A nanobody against an Xre/MbcA/ParS-like antitoxin domain

The binder covers a surface of helices, loops and a short stretch of strand, where charged side chains lie beside aromatic and aliphatic ones. The target is an antitoxin Xre/MbcA/ParS-like toxin-binding domain-containing protein from Alcaligenaceae. None of these binders has been made or assayed; all structures and outcomes are computed.

Target: MLERSREVTMEEEGWLSVAELTELIGLNSAHPHTELGEWIREWRVFLINHNGINYFPAYGLNHESGWRPREALKSILEIIADTKDGWGLAYWFRSNSSFLGGRRLQDVLAADPELVIAAARDEMEGVPHG

Starting nanobody: QVQLVESGGGLVQAGGSLRLSCTASGRDFSKDSLAWFRQAPGKEREFLATVVETLGVTYYMDSVKGRFTISRDKGKNTVYLQMDSLKPEDTAVYYCTAYNNRDGGKEYWGQGTQVTVSS

Here is the predicted structure of the unmutated complex.
Amino acid sequence: MLERSREVTMEEEGWLSVAELTELIGLNSAHPHTELGEWIREWRVFLINHNGINYFPAYGLNHESGWRPREALKSILEIIADTKDGWGLAYWFRSNSSFLGGRRLQDVLAADPELVIAAARDEMEGVPHG
Amino acid sequence: QVQLVESGGGLVQAGGSLRLSCTASGRDFSKDSLAWFRQAPGKEREFLATVVETLGVTYYMDSVKGRFTISRDKGKNTVYLQMDSLKPEDTAVYYCTAYNNRDGGKEYWGQGTQVTVSS
């Protein structure tokens, strides 16, 4: 059950291993492993662990800025991470949203980050239905 | 009055093990990212490992992966660094740190504990 959902998520393109991401960061940074560790510690990026390997969402990283996390991702994590771990976030970003006309949250993040932030706020407002 | 206190440092022979502890007090640290850094004499401070419990992840620098293990005691606001297969180049002052993005990005540091690995 859960393993099938994780397999489908990983089969989609757009996940970078630690090795791949640190190589890309290293094109513009002398200390890519340290920077990545700091980004994780500071909630600027999330990751999933799949079969013992850490993977990072390419859609949350800005290749034009040296593969640094998109600023909106930090805002989204501040809103929603208390309710979702890394896999929960991966599934959420893969999901479709009415704020996005049925498009996936991960597909809109780069072009219209404010809509994705709004979707995160809406997700948290919907949790305490009475 | 927030305080992080490291302990468990000392002198050990190469190949040996130590377990560092860091106890945080003065507020609720249950949602903080907890991490270990070290600084050898004359070198820059080096990030080693972090545990981000809300995300369900740990992350290690390659230089310590497989030898060091970060872990957390959820009930005691304590983070540990188990250090195995120690080498002379692991000699440094080891610091624990806590970071909470929602607390204005405030970062707390311990005083450090000395680890010395003799050859």

Numbering is sequential along each chain rather than by an antibody scheme. Each trial mutates the reference, meaning the best binder so far.

Trial 1. T54R replaces a CDR2 threonine that rests on target Trp43. Following the mutation, predicted binding is reduced. Arginine keeps that contact and forms a salt bridge with target Asp82. Binder Lys31 and Arg102 already pair with this aspartate in the reference, so further positive charge may be redundant.

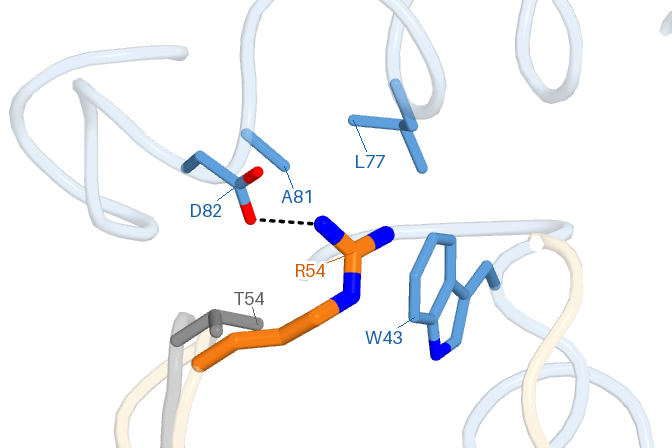
T54R beside target Trp43 and Asp82, with the old side chain gray, the new one orange and target residues blue. Here and below, any dashes link polar atoms that lie close in one sampled model; the description keeps to bonds found in a majority of the models.

Trial 2. L55I alters a CDR2 leucine that contacts target Phe46 and shares a backbone hydrogen bond with target Gly86. With isoleucine here, modelled binding goes down. The Phe46 contact survives but the hydrogen bond does not, perhaps because branching near the backbone shifts the loop.

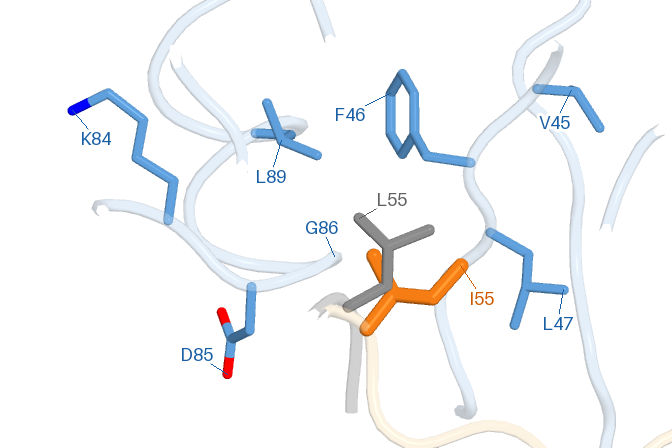
L55I with target Phe46 and Gly86.

Trial 3. T50D and Y59K in CDR2 accompany N101Q in CDR3. Thr50 grazes target Gly37, Ile40 and Arg41; Tyr59 covers target Val18, Leu36, Gly37 and Ile40; Asn101 meets target Trp43 and Glu78. The variant is predicted to bind far more loosely than the reference. It has no reliable placement. Charges near a nonpolar patch are a plausible cause, but no mutation can be singled out.

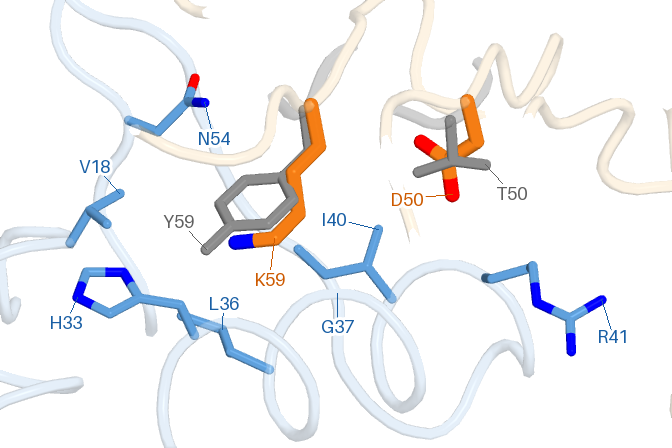
Y59K and T50D, overlaid on the reference pose, near target Val18, Ile40 and Arg41.

Trial 4. Y59V removes the ring lying across target Val18, Leu36, Gly37 and Ile40. Following this mutation, computed binding is greatly reduced, and the binding geometry becomes uncertain. Valine is hydrophobic but probably too short to span the patch.

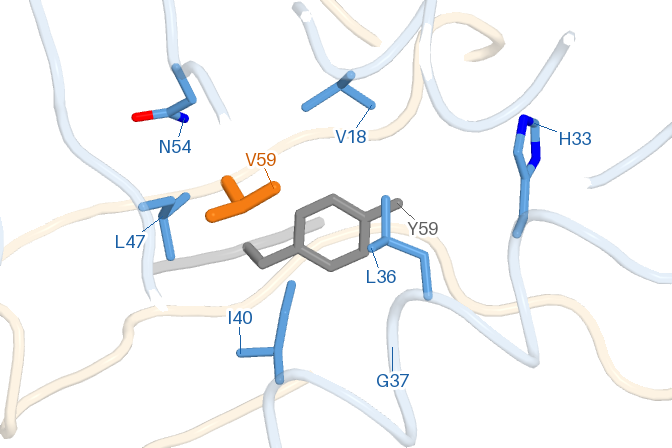
Y59V with target Val18, Leu36, Gly37 and Ile40.

Trial 5. Y99D replaces a CDR3 tyrosine that leans on target Glu42. With aspartate here, predicted binding drops sharply. No dependable complex emerges; repulsion between the new carboxylate and Glu42 is a likely contributor.

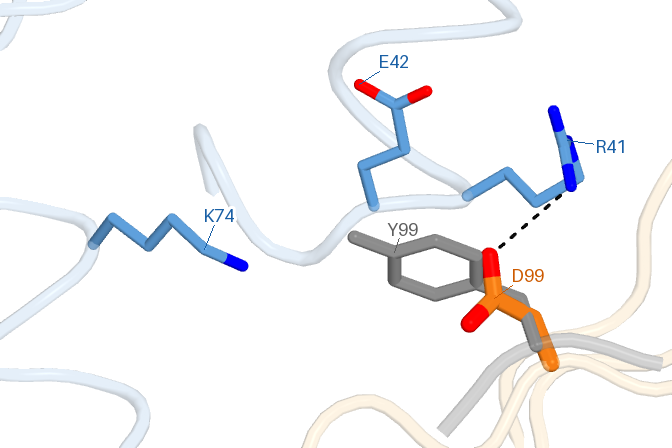
Y99D near target Arg41, Glu42 and Lys74.

Trial 6. T50R lengthens the residue that brushes target Gly37, Ile40 and Arg41. The variant is expected to be much looser than the reference. Its position on the target is unresolved. Arginine may be too bulky here, and it would bring like charge toward target Arg41.

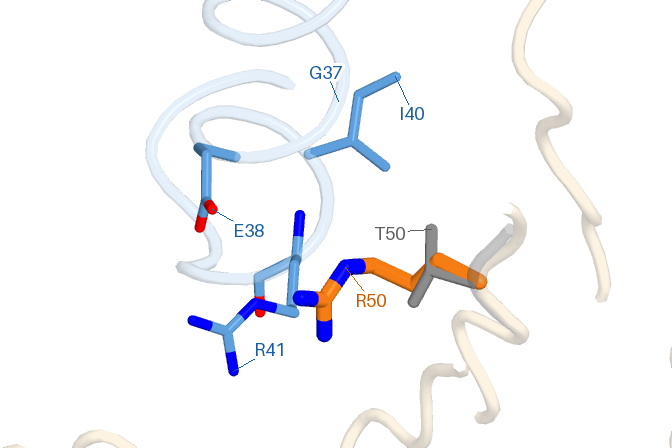
T50R, overlaid on the reference pose, near target Gly37, Ile40 and Arg41.

Trial 7. L55S changes the leucine that touches target Phe46 and bonds to the target Gly86 backbone. Following the mutation, modelled binding is reduced. Serine loses both interactions and touches target Asp85 instead, suggesting that a small polar group cannot hold the loop against Phe46.

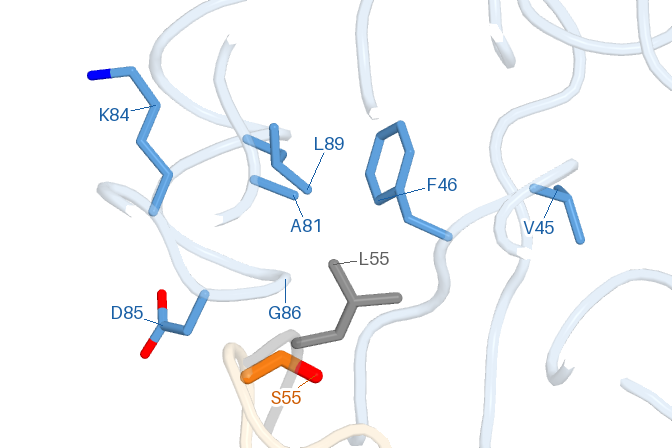
L55S with target Phe46, Asp85 and Gly86.

Trial 8. Y59W enlarges the ring over target Val18, Leu36, Gly37 and Ile40. With tryptophan here, predicted binding goes up, and the variant becomes the reference. The indole retains those partners and reaches target His33 and Phe56, while binder Thr50 settles against target Arg41. Broader coverage probably explains the gain in this background.

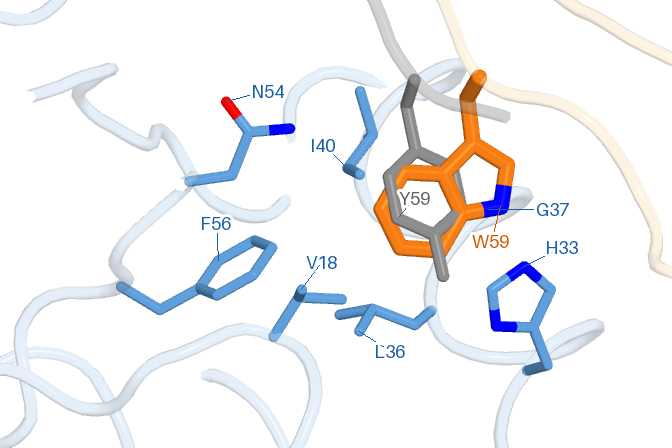
Y59W with target Val18, His33, Ile40 and Phe56.

Trial 9. S33L replaces a CDR1 serine that sits against target Arg41 and hydrogen-bonds to its backbone and to target Trp43. Binding is predicted to be far weaker than for the reference, with no trustworthy pose. Leucine lacks the hydroxyl and probably crowds a close-fitting site.

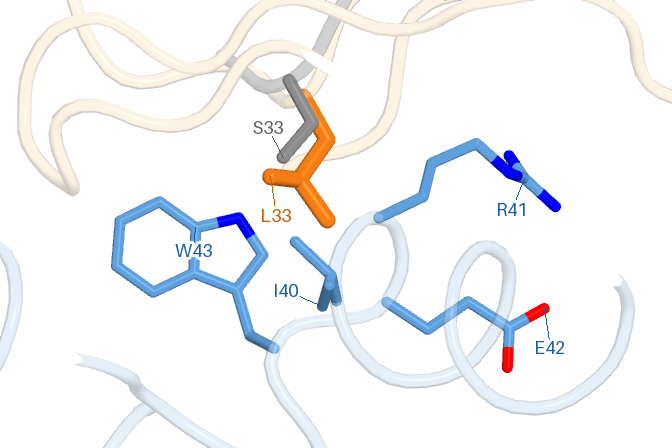
S33L, overlaid on the reference pose, beside target Arg41 and Trp43.

Trial 10. Y99A truncates a tyrosine that, in this reference, contacts target Glu42 and Trp43 and hydrogen-bonds to target Lys74 and the Glu42 backbone. Following the mutation, computed binding is essentially unaltered, and the reference stands. The Ala99 backbone bonds to target Trp43, and binder Trp59 to the target His33 backbone. Binder Lys31 loses its salt bridge and Ser33 its bond to Trp43. The ring appears dispensable, which points to charge as the difficulty with Y99D.

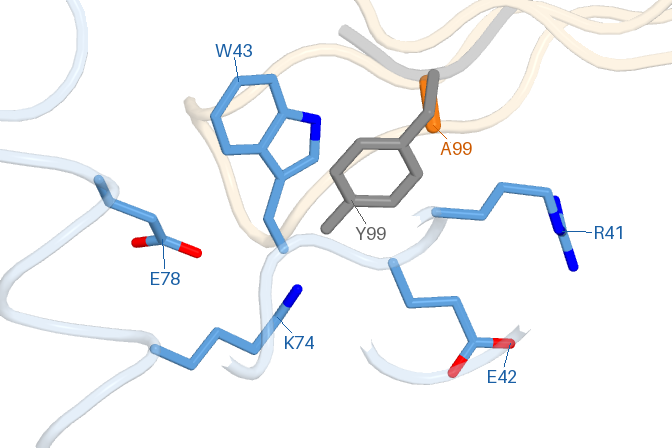
Y99A with target Glu42, Trp43 and Lys74.

Trial 11. L55W replaces a leucine that now only skims target Val45, Phe46, Asp85, Gly86 and Leu89. With tryptophan here, modelled binding goes up, and this variant is carried forward. The indole lies against target Trp43, Phe46, Leu47, Leu77, Gly86 and Leu89, apparently filling a hydrophobic pocket that smaller residues leave open. Binder Lys31 trades its salt bridge with target Asp82 for a hydrogen bond to that residue's backbone.

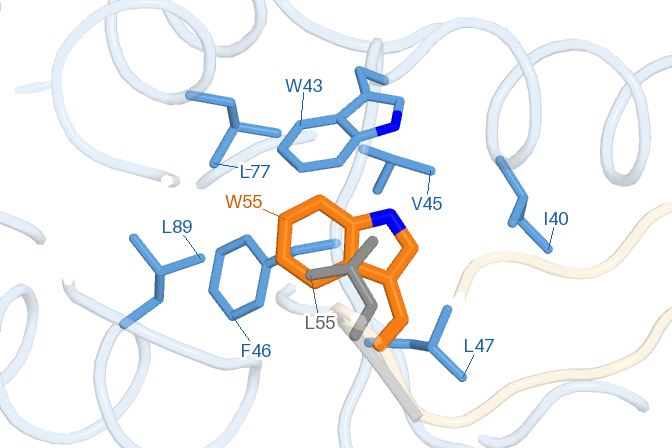
L55W among target Trp43, Phe46, Leu47, Leu77 and Leu89.

Trial 12. L34F, W59Y and N100D are made together. Leu34 in CDR1 and Asn100 in CDR3 have no persistent target contact; Trp59 covers target Val18, His33, Leu36, Gly37 and Ile40. The combination is predicted to bind more tightly and becomes the reference. Tyr59 gives up packing on His33 but keeps the other partners and the bond to the His33 backbone. Binder Thr50 gains target Ile40, and binder Lys31 and Thr54 rest on target Asp82. Phe34 and Asp100 make no lasting contact, so any effect of theirs is probably indirect. This trial alone cannot apportion the credit.

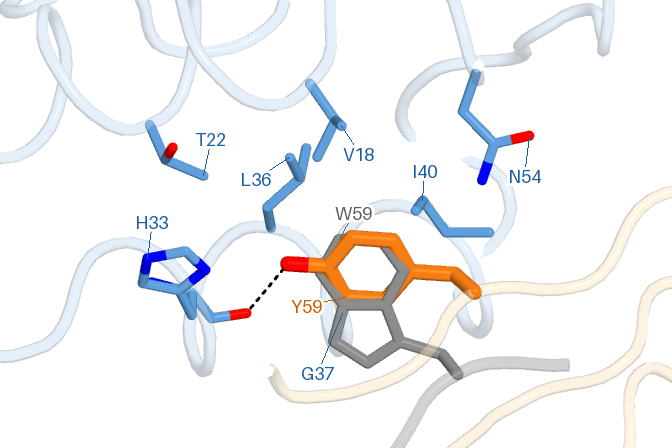
W59Y with target Val18, His33, Leu36 and Ile40.

Trial 13. T54P, W55L and Y99N alter the threonine on target Trp43 and Asp82, the tryptophan in the pocket, and the tyrosine on target Arg41 and Glu42. Following these mutations, predicted binding is greatly reduced, and no credible arrangement is found. Proline could distort CDR2 while leucine underfills the pocket, but the effects are not separated.

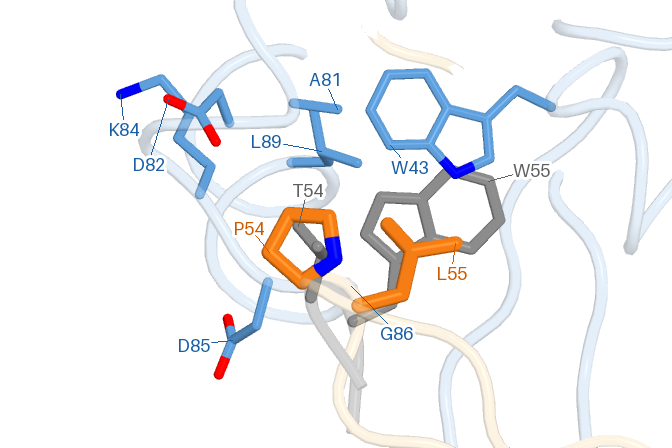
W55L and T54P near target Trp43, Asp82 and Leu89.

Trial 14. N101D puts a charge on the CDR3 residue touching target Trp43. With aspartate here, computed binding falls steeply. Asp101 keeps Trp43 and forms a salt bridge with target Lys74, but also presses against target Glu42, and binder Ser33 loses its hold on target Arg41. Repulsion and that lost anchor probably outweigh the new ion pair.

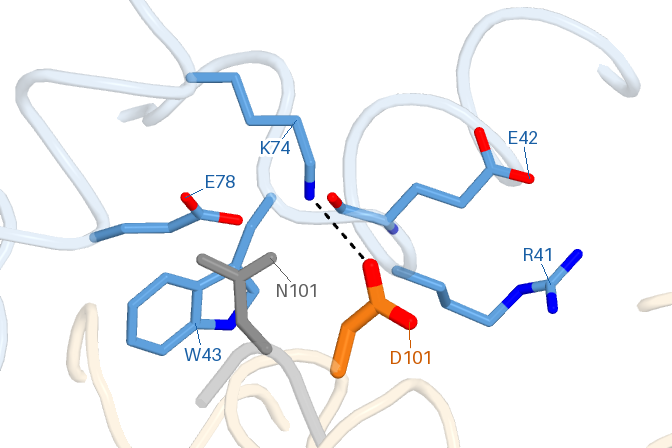
N101D with target Glu42, Trp43 and Lys74.

Trial 15. T50Y, W55Q and V57F all fall in CDR2. Thr50 contacts target Ile40 and Arg41, Trp55 occupies the pocket, and Val57 meets target Leu47 and Ile48. The variant is expected to be far looser than the reference and cannot be placed with confidence. Crowding by the new rings and loss of the indole are both possible causes.

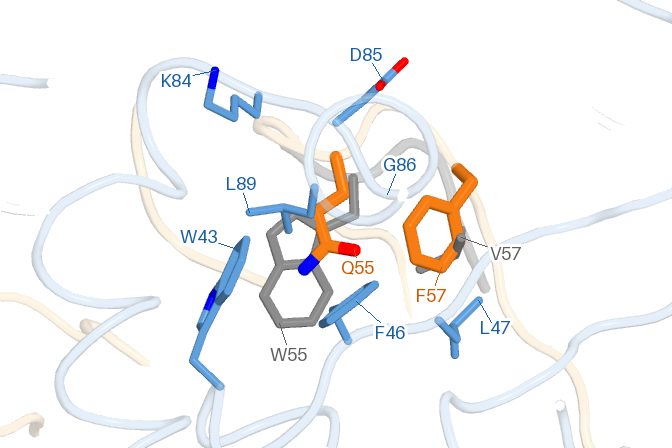
W55Q and V57F near target Phe46, Leu47 and Leu89.

Trial 16. Y59W is tried in the present background, where Tyr59 covers target Val18, Leu36, Gly37 and Ile40 and bonds to the target His33 backbone. Following the mutation, modelled binding is greatly reduced. Tryptophan covers the same residues without that bond, and binder Trp55 loses its backbone bond to target Gly86. The contrast with trial 8 suggests that the preferred ring depends on the rest of the binder, possibly because two tryptophans in CDR2 cannot both seat well.

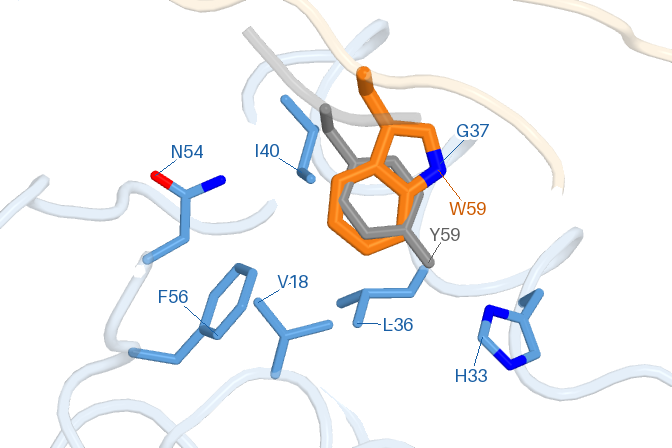
Y59W with target Val18, His33, Leu36 and Ile40.

Trial 17. W55L alone removes the indole from the pocket lined by target Trp43, Phe46, Leu47, Leu77 and Leu89. With leucine restored, predicted binding goes down. Leu55 retains only target Phe46 and the Gly86 backbone bond, supporting the inference that filling the pocket drives the gain in trial 11.

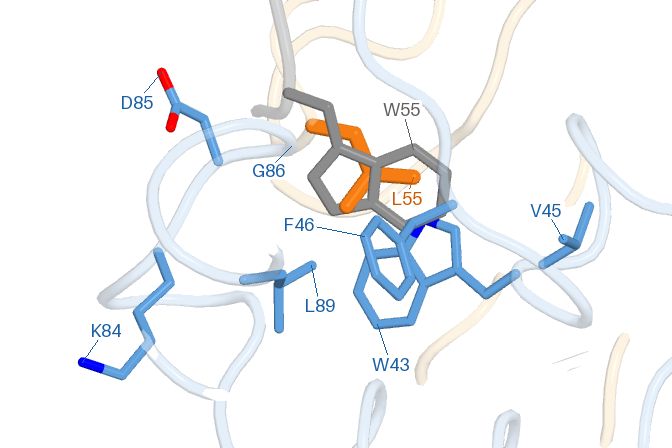
W55L with target Trp43, Phe46, Gly86 and Leu89.

Trial 18. Y59Q, N101M and G104H alter the tyrosine on the target Val18 patch, the asparagine on target Trp43, and a CDR3 glycine that grazes target Glu78. The variant is predicted to be looser than the reference. Gln59 keeps only Ile40 of the patch and hydrogen-bonds to target Asn54. Met101 touches target Trp43 and Glu78, and His104 has no stable partner. Lost aromatic coverage is a plausible cause, though it is not isolated.

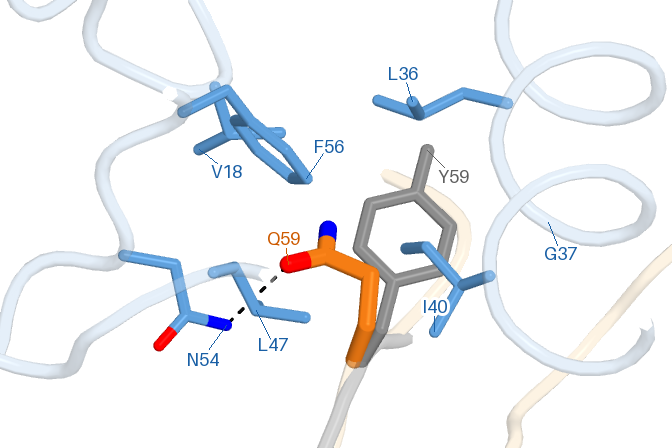
Y59Q with target Val18, Ile40 and Asn54.

The best design is that of trial 12, which differs from the start by L34F, L55W and N100D. It is predicted to bind far better than the starting nanobody, with a confidently modelled interface.

Final nanobody: QVQLVESGGGLVQAGGSLRLSCTASGRDFSKDSFAWFRQAPGKEREFLATVVETWGVTYYMDSVKGRFTISRDKGKNTVYLQMDSLKPEDTAVYYCTAYDNRDGGKEYWGQGTQVTVSS

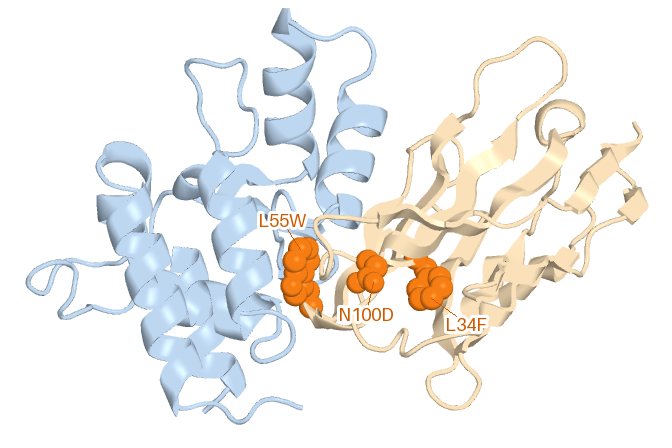
The final complex, with the target pale blue, the binder pale orange and side chains that differ from the start as orange spheres.

The predictions favor two aromatic anchors in the binder's CDR2. Position 55 does best with tryptophan in the pocket around target Phe46, Leu47, Leu77 and Leu89. Position 59 needs a ring across target Val18, Leu36, Gly37 and Ile40, with tyrosine preferred in the final background. Around target Arg41, the models favor a small hydroxyl-bearing residue at binder position 33 and a compact one at 50, and the final complex retains a salt bridge from binder Glu107. Binder Lys31 pairs with target Asp82.

The computed results argue against bulk at binder positions 33 and 50, smaller side chains at 55 and 59, and aspartate at 99 or 101 near target Glu42, although position 99 tolerates alanine. The salt bridges added at 54 and 101 both accompany weaker predicted binding, so close nonpolar fit appears more valuable on this surface than extra charge.